A binding site built mostly of β-strands poses a problem of mixed chemistry: nonpolar side chains lie beside charged ones and exposed backbone, and a partner has to cover the former without stranding the latter. Here the site belonged to a DUF4329 domain-containing protein from Dehalococcoides mccartyi, and the partner was a 92-residue minibinder. Every structure and binding effect described below was predicted by computation, and none was measured.

Target sequence: MEREIGVLICKSHQGRLSAGPPAHGDRDSVKVPVKCPAGTDPVALWHTHPSGSLRLSSTDVQTGKDHQIPYICVSNGKKGSTRCYKIKRD

Starting binder: DKKSKAIVKLPLLGETFTFDIDFKKKEVIIKDGGKKKVKFDKDNNAVLQFKDKDRDLLLVTFLGDDGTVSILLIDVDDDELNFSSESVKLKQ

Backbone model:
């Protein structure tokens, strides 16, 4: 049974990309630490849905708002499709 | 061992990138970009930052329990996120 996998994507003010440690979860959830390497800020939280859904949960949206993550992205781990949602800052 | 390799083509920014990923050797070969040794974690997930021309790109790979490789190629230009993703199964 495939599990959800997630990763936080980070960017320095100079444009250099990096990522936090990937996390593995359950079939329908994953807890990704929202912590970027020093000197970088989050730009996207990316995770997979083994179910094939490309929809965000309300929890996903709230995580993006709480941690000021501009994009939340979901991949269909079986077909490789990804959808990214821009999260409006409150 | 045939069950440890994947070849993935990802379109991004008007180009097509080809990655030859070897989970046993912990290596990624980028067509026309040379061999890069990457750090894989204990679950065979990897993150590789590399340059293409004047751009910094990020490749993220996951190997699932069923042999499915999930791959994301990411570029961020100003505040715009550009990405390409694919999923392939390791050959039996």
């Amino acid at each position: 049974m495939e599990r959800e996998i997630g990763v936080l994507i980070c960017k320095s003010h100079q444009g250099r990309l990096s990522a936090g440690p990937p996390a593995h979860g359950d079939r329908d959830s994953v807890k990704v630490p929202v912590k970027c390497p020093a000197g970088t800020d989050p730009v996207a939280l990316w995770h997979t849905h083994p179910s094939g859904s490309l929809r965000l949960s309300s929890t996903d949206v709230q995580t993006g708002k709480d941690h000021q993550i501009p994009y939340i992205c979901v991949s269909n781990g079986k077909k490789g499709s990804t959808r990214c949602y821009k999260i409006k800052r409150d | 061992d045939k069950k440890s390799k994947a070849i993935v083509k990802l379109p991004l920014l008007g180009e097509t990138f080809t990655f030859d990923i070897d989970f046993k050797k912990k290596e990624v070969i980028i067509k026309d970009g040379g061999k890069k040794k990457v750090k894989f974690d204990k679950d065979n997930n990897a993150v590789l930052q590399f340059k293409d021309k004047d751009r910094d790109l990020l490749l993220v790979t996951f190997l699932g329990d069923d042999g499915t490789v999930s791959i994301l190629l990411i570029d961020v230009d100003d505040d715009e996120l550009n990405f390409s993703s694919e999923s392939v199964k390791l050959k039996q």

Each trial placed mutations in the template, meaning the best binder up to that point. Mutations always refer to the binder, and residues on the other side are marked as the target's.

Trial 1 made D65E and L81E, and was flagged as probably indistinguishable from the template in affinity. Binder loop residue D65 had formed a salt bridge with target R3, whereas the longer E65 found no lasting partner. Strand residue L81 had rested on target Y71 and C84, but E81 lay against target G20 and P21 in a different pose. The tie therefore compared two ways of docking and did not show that the original leucine site accepted a charge. Neither mutation was kept.

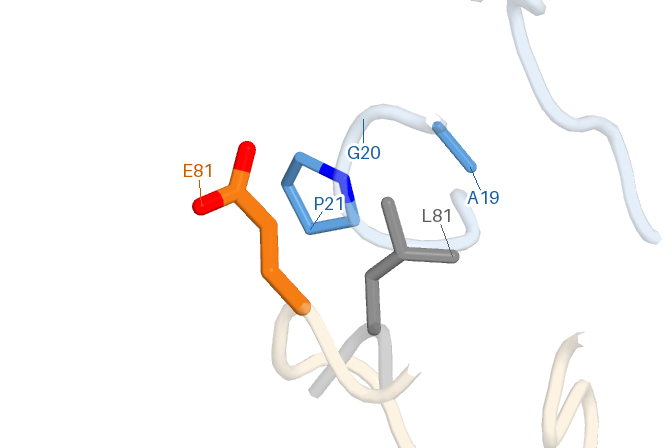
L81E near target A19, G20 and P21, with the old binder laid onto the new pose; the old side chain is gray, the new one orange and target residues blue. These views use one predicted model apiece and draw its polar contacts as dashes; the text goes by what most predictions agree on, which may be fewer bonds.

Trial 2 combined L57I and F83W, and predicted affinity declined steeply from the template. Binder L57 had only grazed target L17, while F83, on strand 8, had packed against target T82 and C84. The variant could not be placed on the target with confidence. The larger indole may have been hard to accommodate, or the β-branched isoleucine may have disturbed its strand, but the two could not be separated.

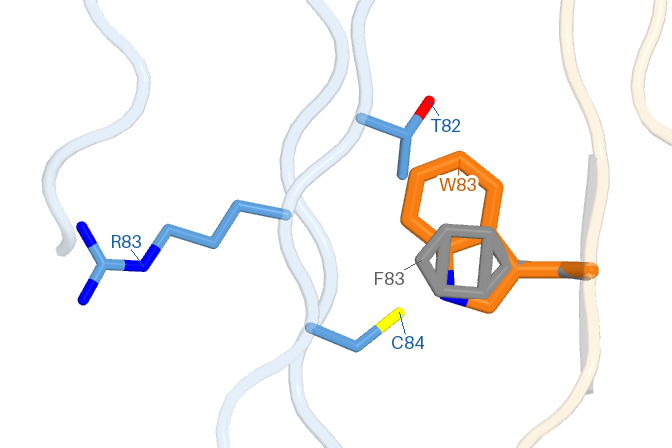
F83W beside target T82, R83 and C84, with the variant laid onto the earlier pose.

Trial 3 tested L72F and V76A on the target, and the prediction was a severe impairment. Both positions lay on binder strand 7, where L72 had met target W46 and V76 had met target K11, L17 and V43. No reliable pose emerged. Enlarging one nonpolar side chain while shrinking another plausibly spoiled the fit of this strand, and the template stood.

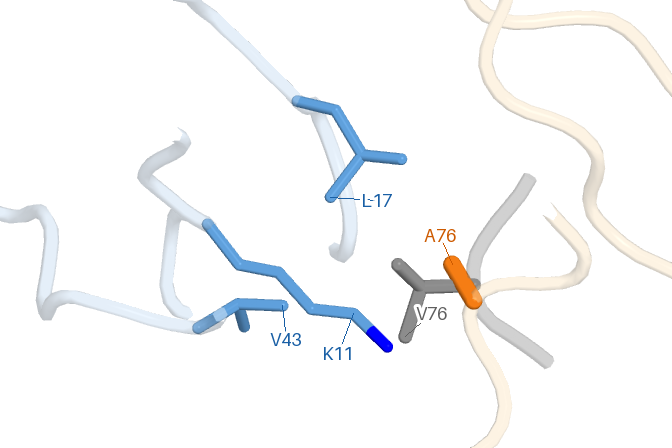
V76A with target K11, L17 and V43.

In trial 4, N45A, applied to this binder, yielded a tighter predicted complex. On strand 5, N45 had packed on target P22 and hydrogen-bonded to target H24. Alanine kept the proline contact and gave up the bond. Nearby, binder D43 gained a backbone hydrogen bond to target H24 and a contact with target P22, while binder D56 reached target G15 and binder F62 left the proline. A methyl group probably suited the proline ring better than an amide that is costly to strip of water. N45A entered the template.

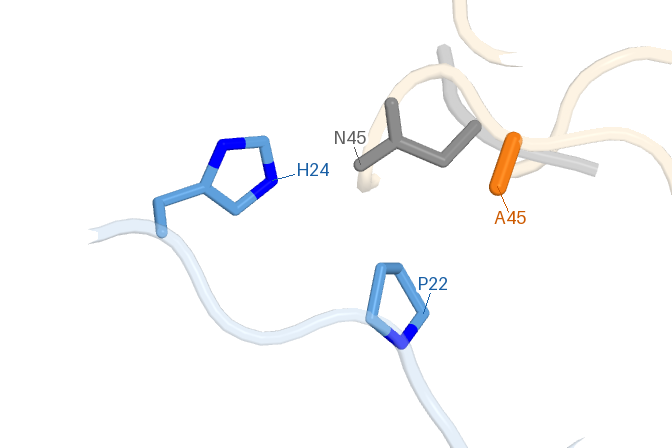
N45A with target P22 and H24.

The change in trial 5 was Q49V with V60I, and the modelled hold on the target became tighter. Binder Q49 had hydrogen-bonded to the backbone of target L17, whereas valine packed against target L17 and S18. On strand 6, V60 had touched target W46, and the extra carbon of isoleucine extended that contact to target V7. Binder V47 also moved from target A19 to V7 and P22, and binder A45 reached target I5, although binder D43 lost its recent gains. Fuller coverage of the nonpolar surface was a likely explanation, though this trial could not divide the credit. Both mutations were carried forward.

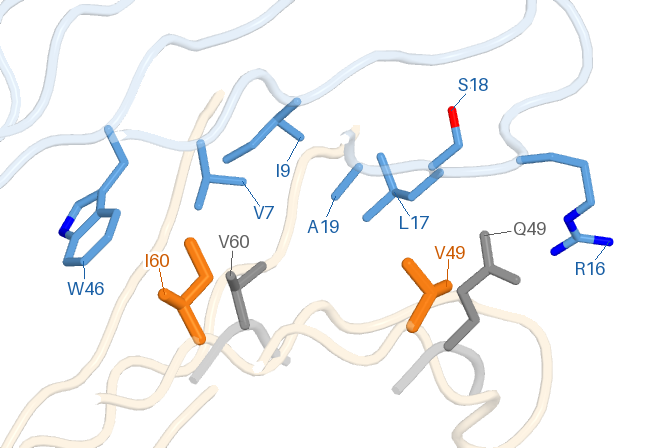
Q49V and V60I among target V7, I9, R16, L17, S18, A19 and W46.

When D56W and D77Q were put into the binder in trial 6, predicted affinity held. Binder D56 had made a salt bridge with target R16 and a hydrogen bond to the backbone of target L17. Tryptophan lost both but still packed on those residues. Binder D77 had only brushed target K11, and glutamine made no regular contact. Binder K51 also ceased to sit near the like charge of target R16, which, along with the broad indole surface, may have offset the lost bonds. The template was unchanged.

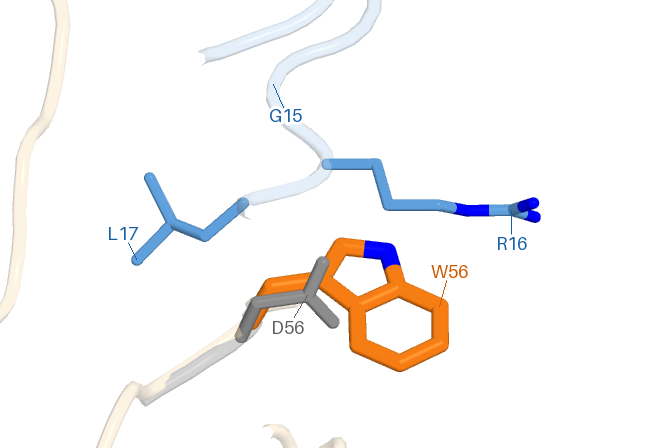
D56W with target G15, R16 and L17.

Trial 7, L72G with E80I, was flagged as probably much looser than the template. Binder L72 had packed on target W46 and T82. Glycine, with no side chain to offer, merely skimmed target L17 in a shifted pose. On strand 8, I80 lost the faint contact E80 had with target Y71. Binder I74 reached target I9, but binder A45, V49 and L58 each lost packing. A gap beside the tryptophan and a more flexible strand were plausible causes, though E80I may have contributed.

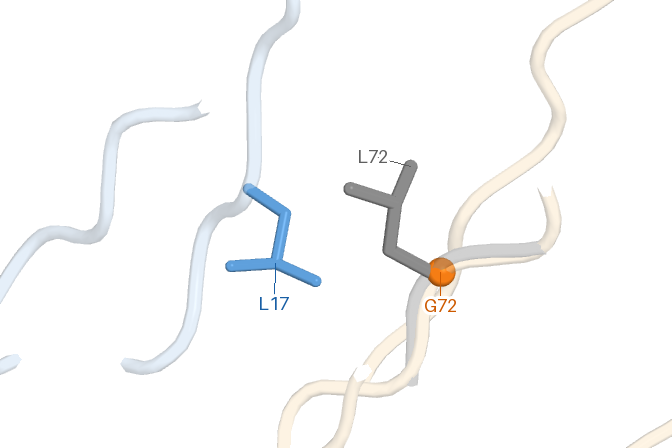
L72G near target L17, with the old binder laid onto the new pose.

Trial 8 introduced D41E and I60E, with a large decline in predicted affinity. The pose shifted, and binder loop residue 41 traded light contact with target P22 and H24 for light contact with target C84. E60 lay on target I9, having left the V7 and W46 surface that isoleucine covered. Binder D43, A45 and V47 also lost contacts. A carboxylate among nonpolar side chains gives up water without gaining a countercharge, making I60E the likelier culprit.

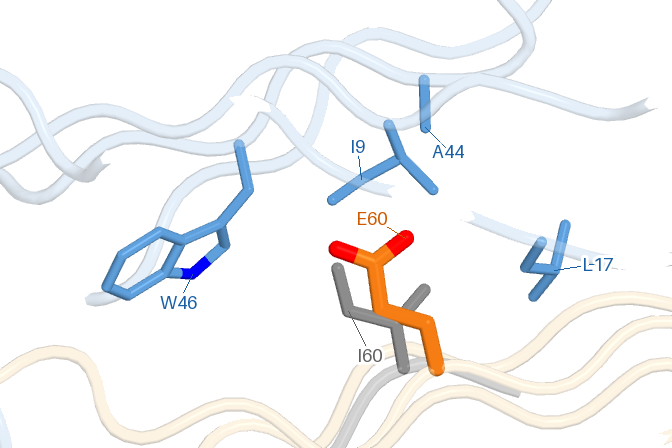
I60E among target I9, L17, A44 and W46, with the old binder laid onto the new pose.

Trial 9 tried L72I alone, a probable wash for binding. Isoleucine kept the leucine's contact with target W46 and dropped the one with target T82. This suggested that covering the tryptophan with an aliphatic group of this size mattered more than its exact branching. The template retained L72.

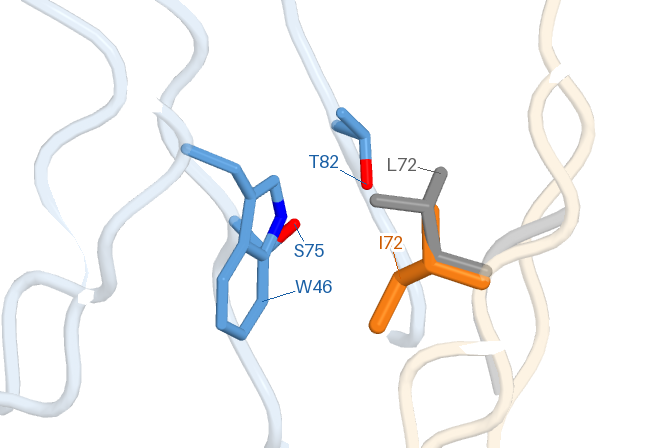
L72I with target W46, S75 and T82.

In trial 10, D65L and F83Y yielded a binder predicted to be equivalent to the template. Binder D65 had hydrogen-bonded to the backbone of target M1 and E2, at the price of lying near the E2 carboxylate. L65 removed that repulsion, packed on target E2, P50 and K78, and bonded backbone to backbone with target G77 and K78. Y83 kept the phenylalanine's contacts, adding target R83 and a hydrogen bond to the backbone of target C84. However, binder A45 and V47 left target P22, and binder L58 left target A19. Gains in one region apparently balanced losses in another, and neither mutation was adopted.

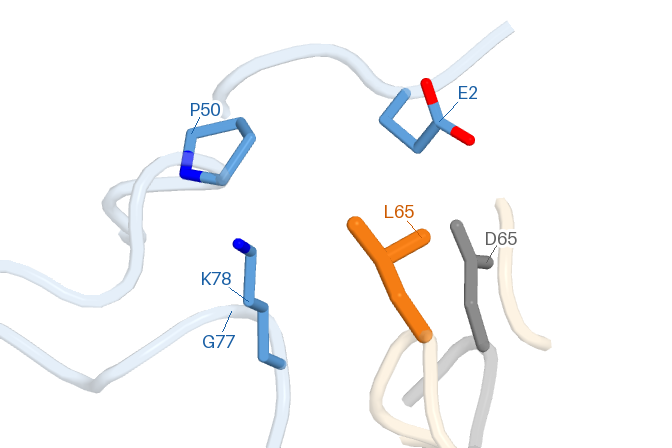
D65L with target E2, P50, G77 and K78, the old binder laid onto the new pose.

The change in trial 11 was the reversion I60V, and the predicted hold was looser. Valine still touched target W46 but no longer reached target V7. Because this mutation came alone, it isolated the value of the isoleucine, whose additional carbon seemed to fill the space between those residues.

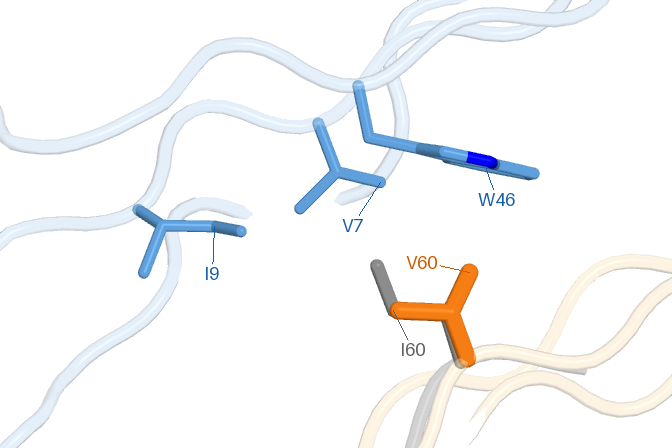
I60V with target V7, I9 and W46.

When I60V was accompanied by E80L in trial 12, predicted affinity fell far below the template's. Binder V60 again missed target V7, and binder D65 lost its packing on target M1. L80 only grazed target Y71, as glutamate had. The drop exceeded that for I60V alone, pointing to an added cost from E80L that the contacts did not readily explain.

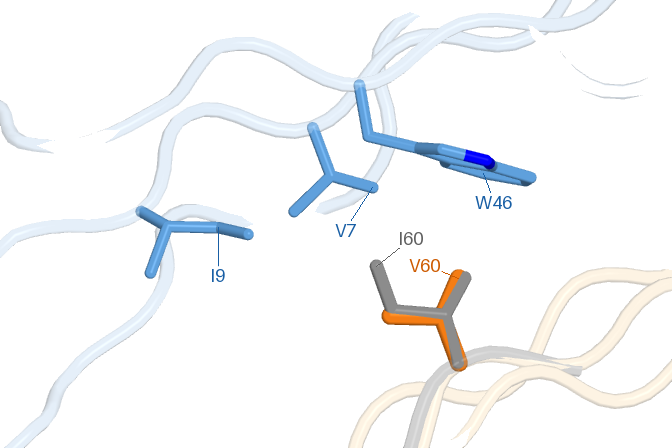
I60V, in the variant also carrying E80L, with target V7, I9 and W46.

Trial 13, D65A with E80D, was flagged as probably binding about as well as the template. Alanine gave up the binder loop's hydrogen bonds to target M1 and E2, but also its repulsion with E2. D80 preserved the negative charge and made a backbone hydrogen bond to target Y71. Binder D78 gained a salt bridge with target K11, while binder L58, I60 and L81 each lost some packing. These exchanges appeared to cancel, and the template stayed.

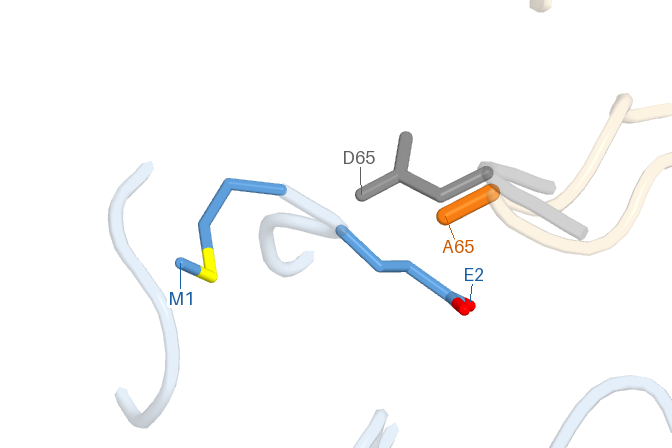
D65A with target M1 and E2.

Trial 14 paired V49W with D79F and brought a sharp decline in expected affinity. The binder docked differently, with W49 against target W46, T48, S75 and G77, away from the L17 and S18 that valine had covered. Binder loop residue D79 had made a backbone hydrogen bond to target Y71, while F79 just brushed target P21. One or both bulky rings may have been incompatible with the earlier pose.

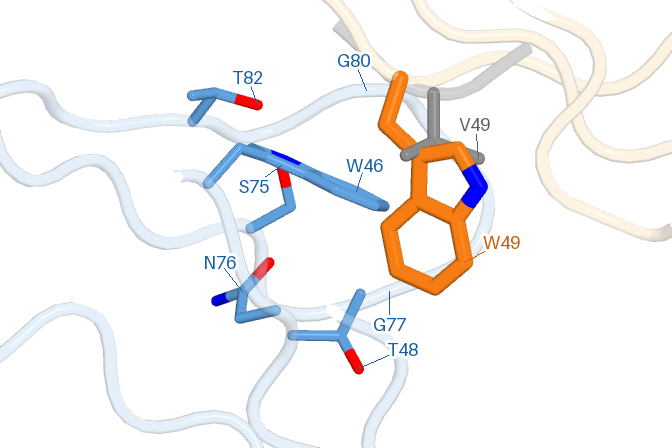
V49W among target W46, T48, S75, N76, G77, G80 and T82, with the old binder laid onto the new pose.

Trial 15 set V49Q and E80S against the target, with a major impairment predicted. The template's V49 had packed on target L17 and S18 and its E80 had lightly touched target Y71, but the variant had no dependable pose. Earlier binders had docked with Q49, so glutamine alone was an unconvincing explanation. Losing the acid at binder position 80 may again have mattered.

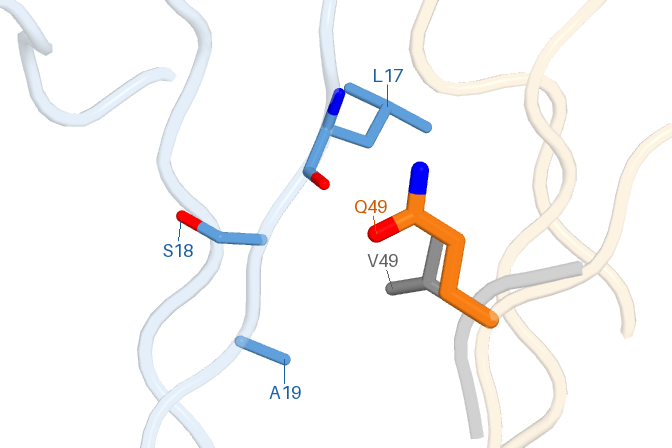
V49Q near target L17, S18 and A19, with the variant laid onto the earlier pose.

In trial 16, D43N and F62Y yielded a binder predicted to be tighter than the template. Binder N43 packed on target H24 as aspartate had, now without a charge. On strand 6, Y62 kept the phenylalanine's contacts with target I5, W46 and T48, and hydrogen-bonded to the backbone of target G77. Binder D41 and T68 gained packing on target H24 and K78 respectively, while binder A45 left target I5 and binder D65 left target M1. Tyrosine plausibly suited a border between nonpolar side chains and exposed backbone, although neither mutation was tested alone. Both joined the template.

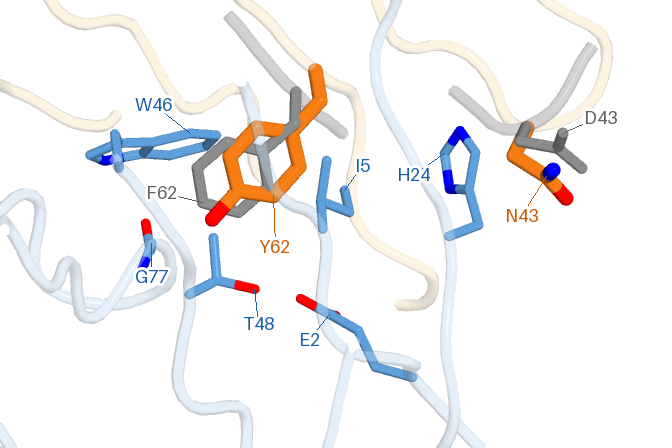
F62Y and D43N with target E2, I5, H24, W46, T48 and G77.

The change in trial 17 was V47I with V49W, and the modelled hold was much looser. Binder I47 touched target V7 and P22, as valine had, but W49 lay on target R16 in place of L17. The pose shifted, and binder D41 lost its hydrogen bond and packing with target H24. As in trial 14, tryptophan did not take over the valine's site, suggesting too little room there, though V47I could have added to the crowding.

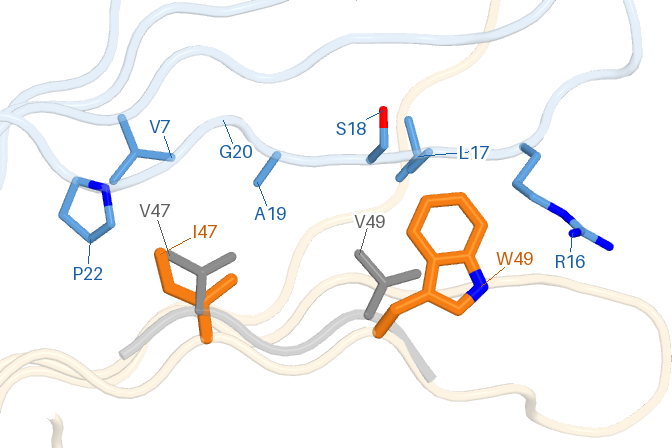
V47I and V49W among target V7, R16, L17, S18, A19, G20 and P22.

The best design overall came from trial 16 and carried D43N, N45A, Q49V, V60I and F62Y. It was predicted to bind far better than the starting binder, with a confidently modelled interface.

Final binder: DKKSKAIVKLPLLGETFTFDIDFKKKEVIIKDGGKKKVKFDKNNAAVLVFKDKDRDLLLITYLGDDGTVSILLIDVDDDELNFSSESVKLKQ

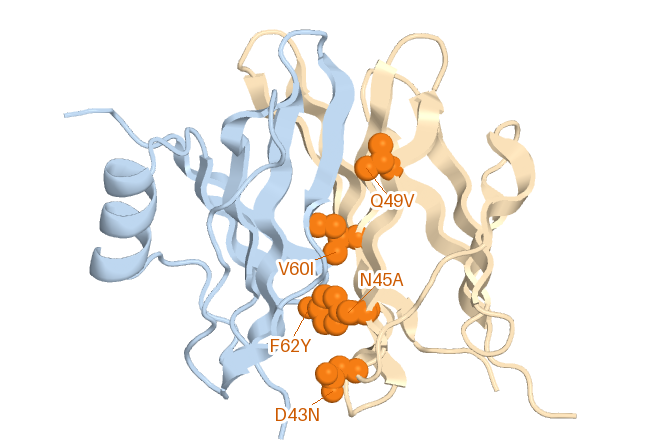
The whole final complex, with the target pale blue, the binder pale orange and side chains that differ from the start as orange spheres.

For this target, the predictions favored a closely fitted nonpolar face on the binder's strands: small A45 against target P22, compact V47 and V49 against target V7 and L17, I60 spanning target V7 and W46, and leucine or isoleucine at 72 on W46. The best design also had Y62 linking target W46 to the G77 backbone, and L81 and F83 covering target C84. Around these, binder D41 and N43 met target H24, D56 paired with target R16, and S85 and S87 bonded to target backbone. Binder position 65 tolerated varied side chains, while an acid at 80 seemed preferable for unclear reasons. The predictions disfavored shortening I60 and, less certainly because they came in pairs, a charge at 60, glycine or phenylalanine at 72, alanine at 76, and tryptophan at 49 or 83.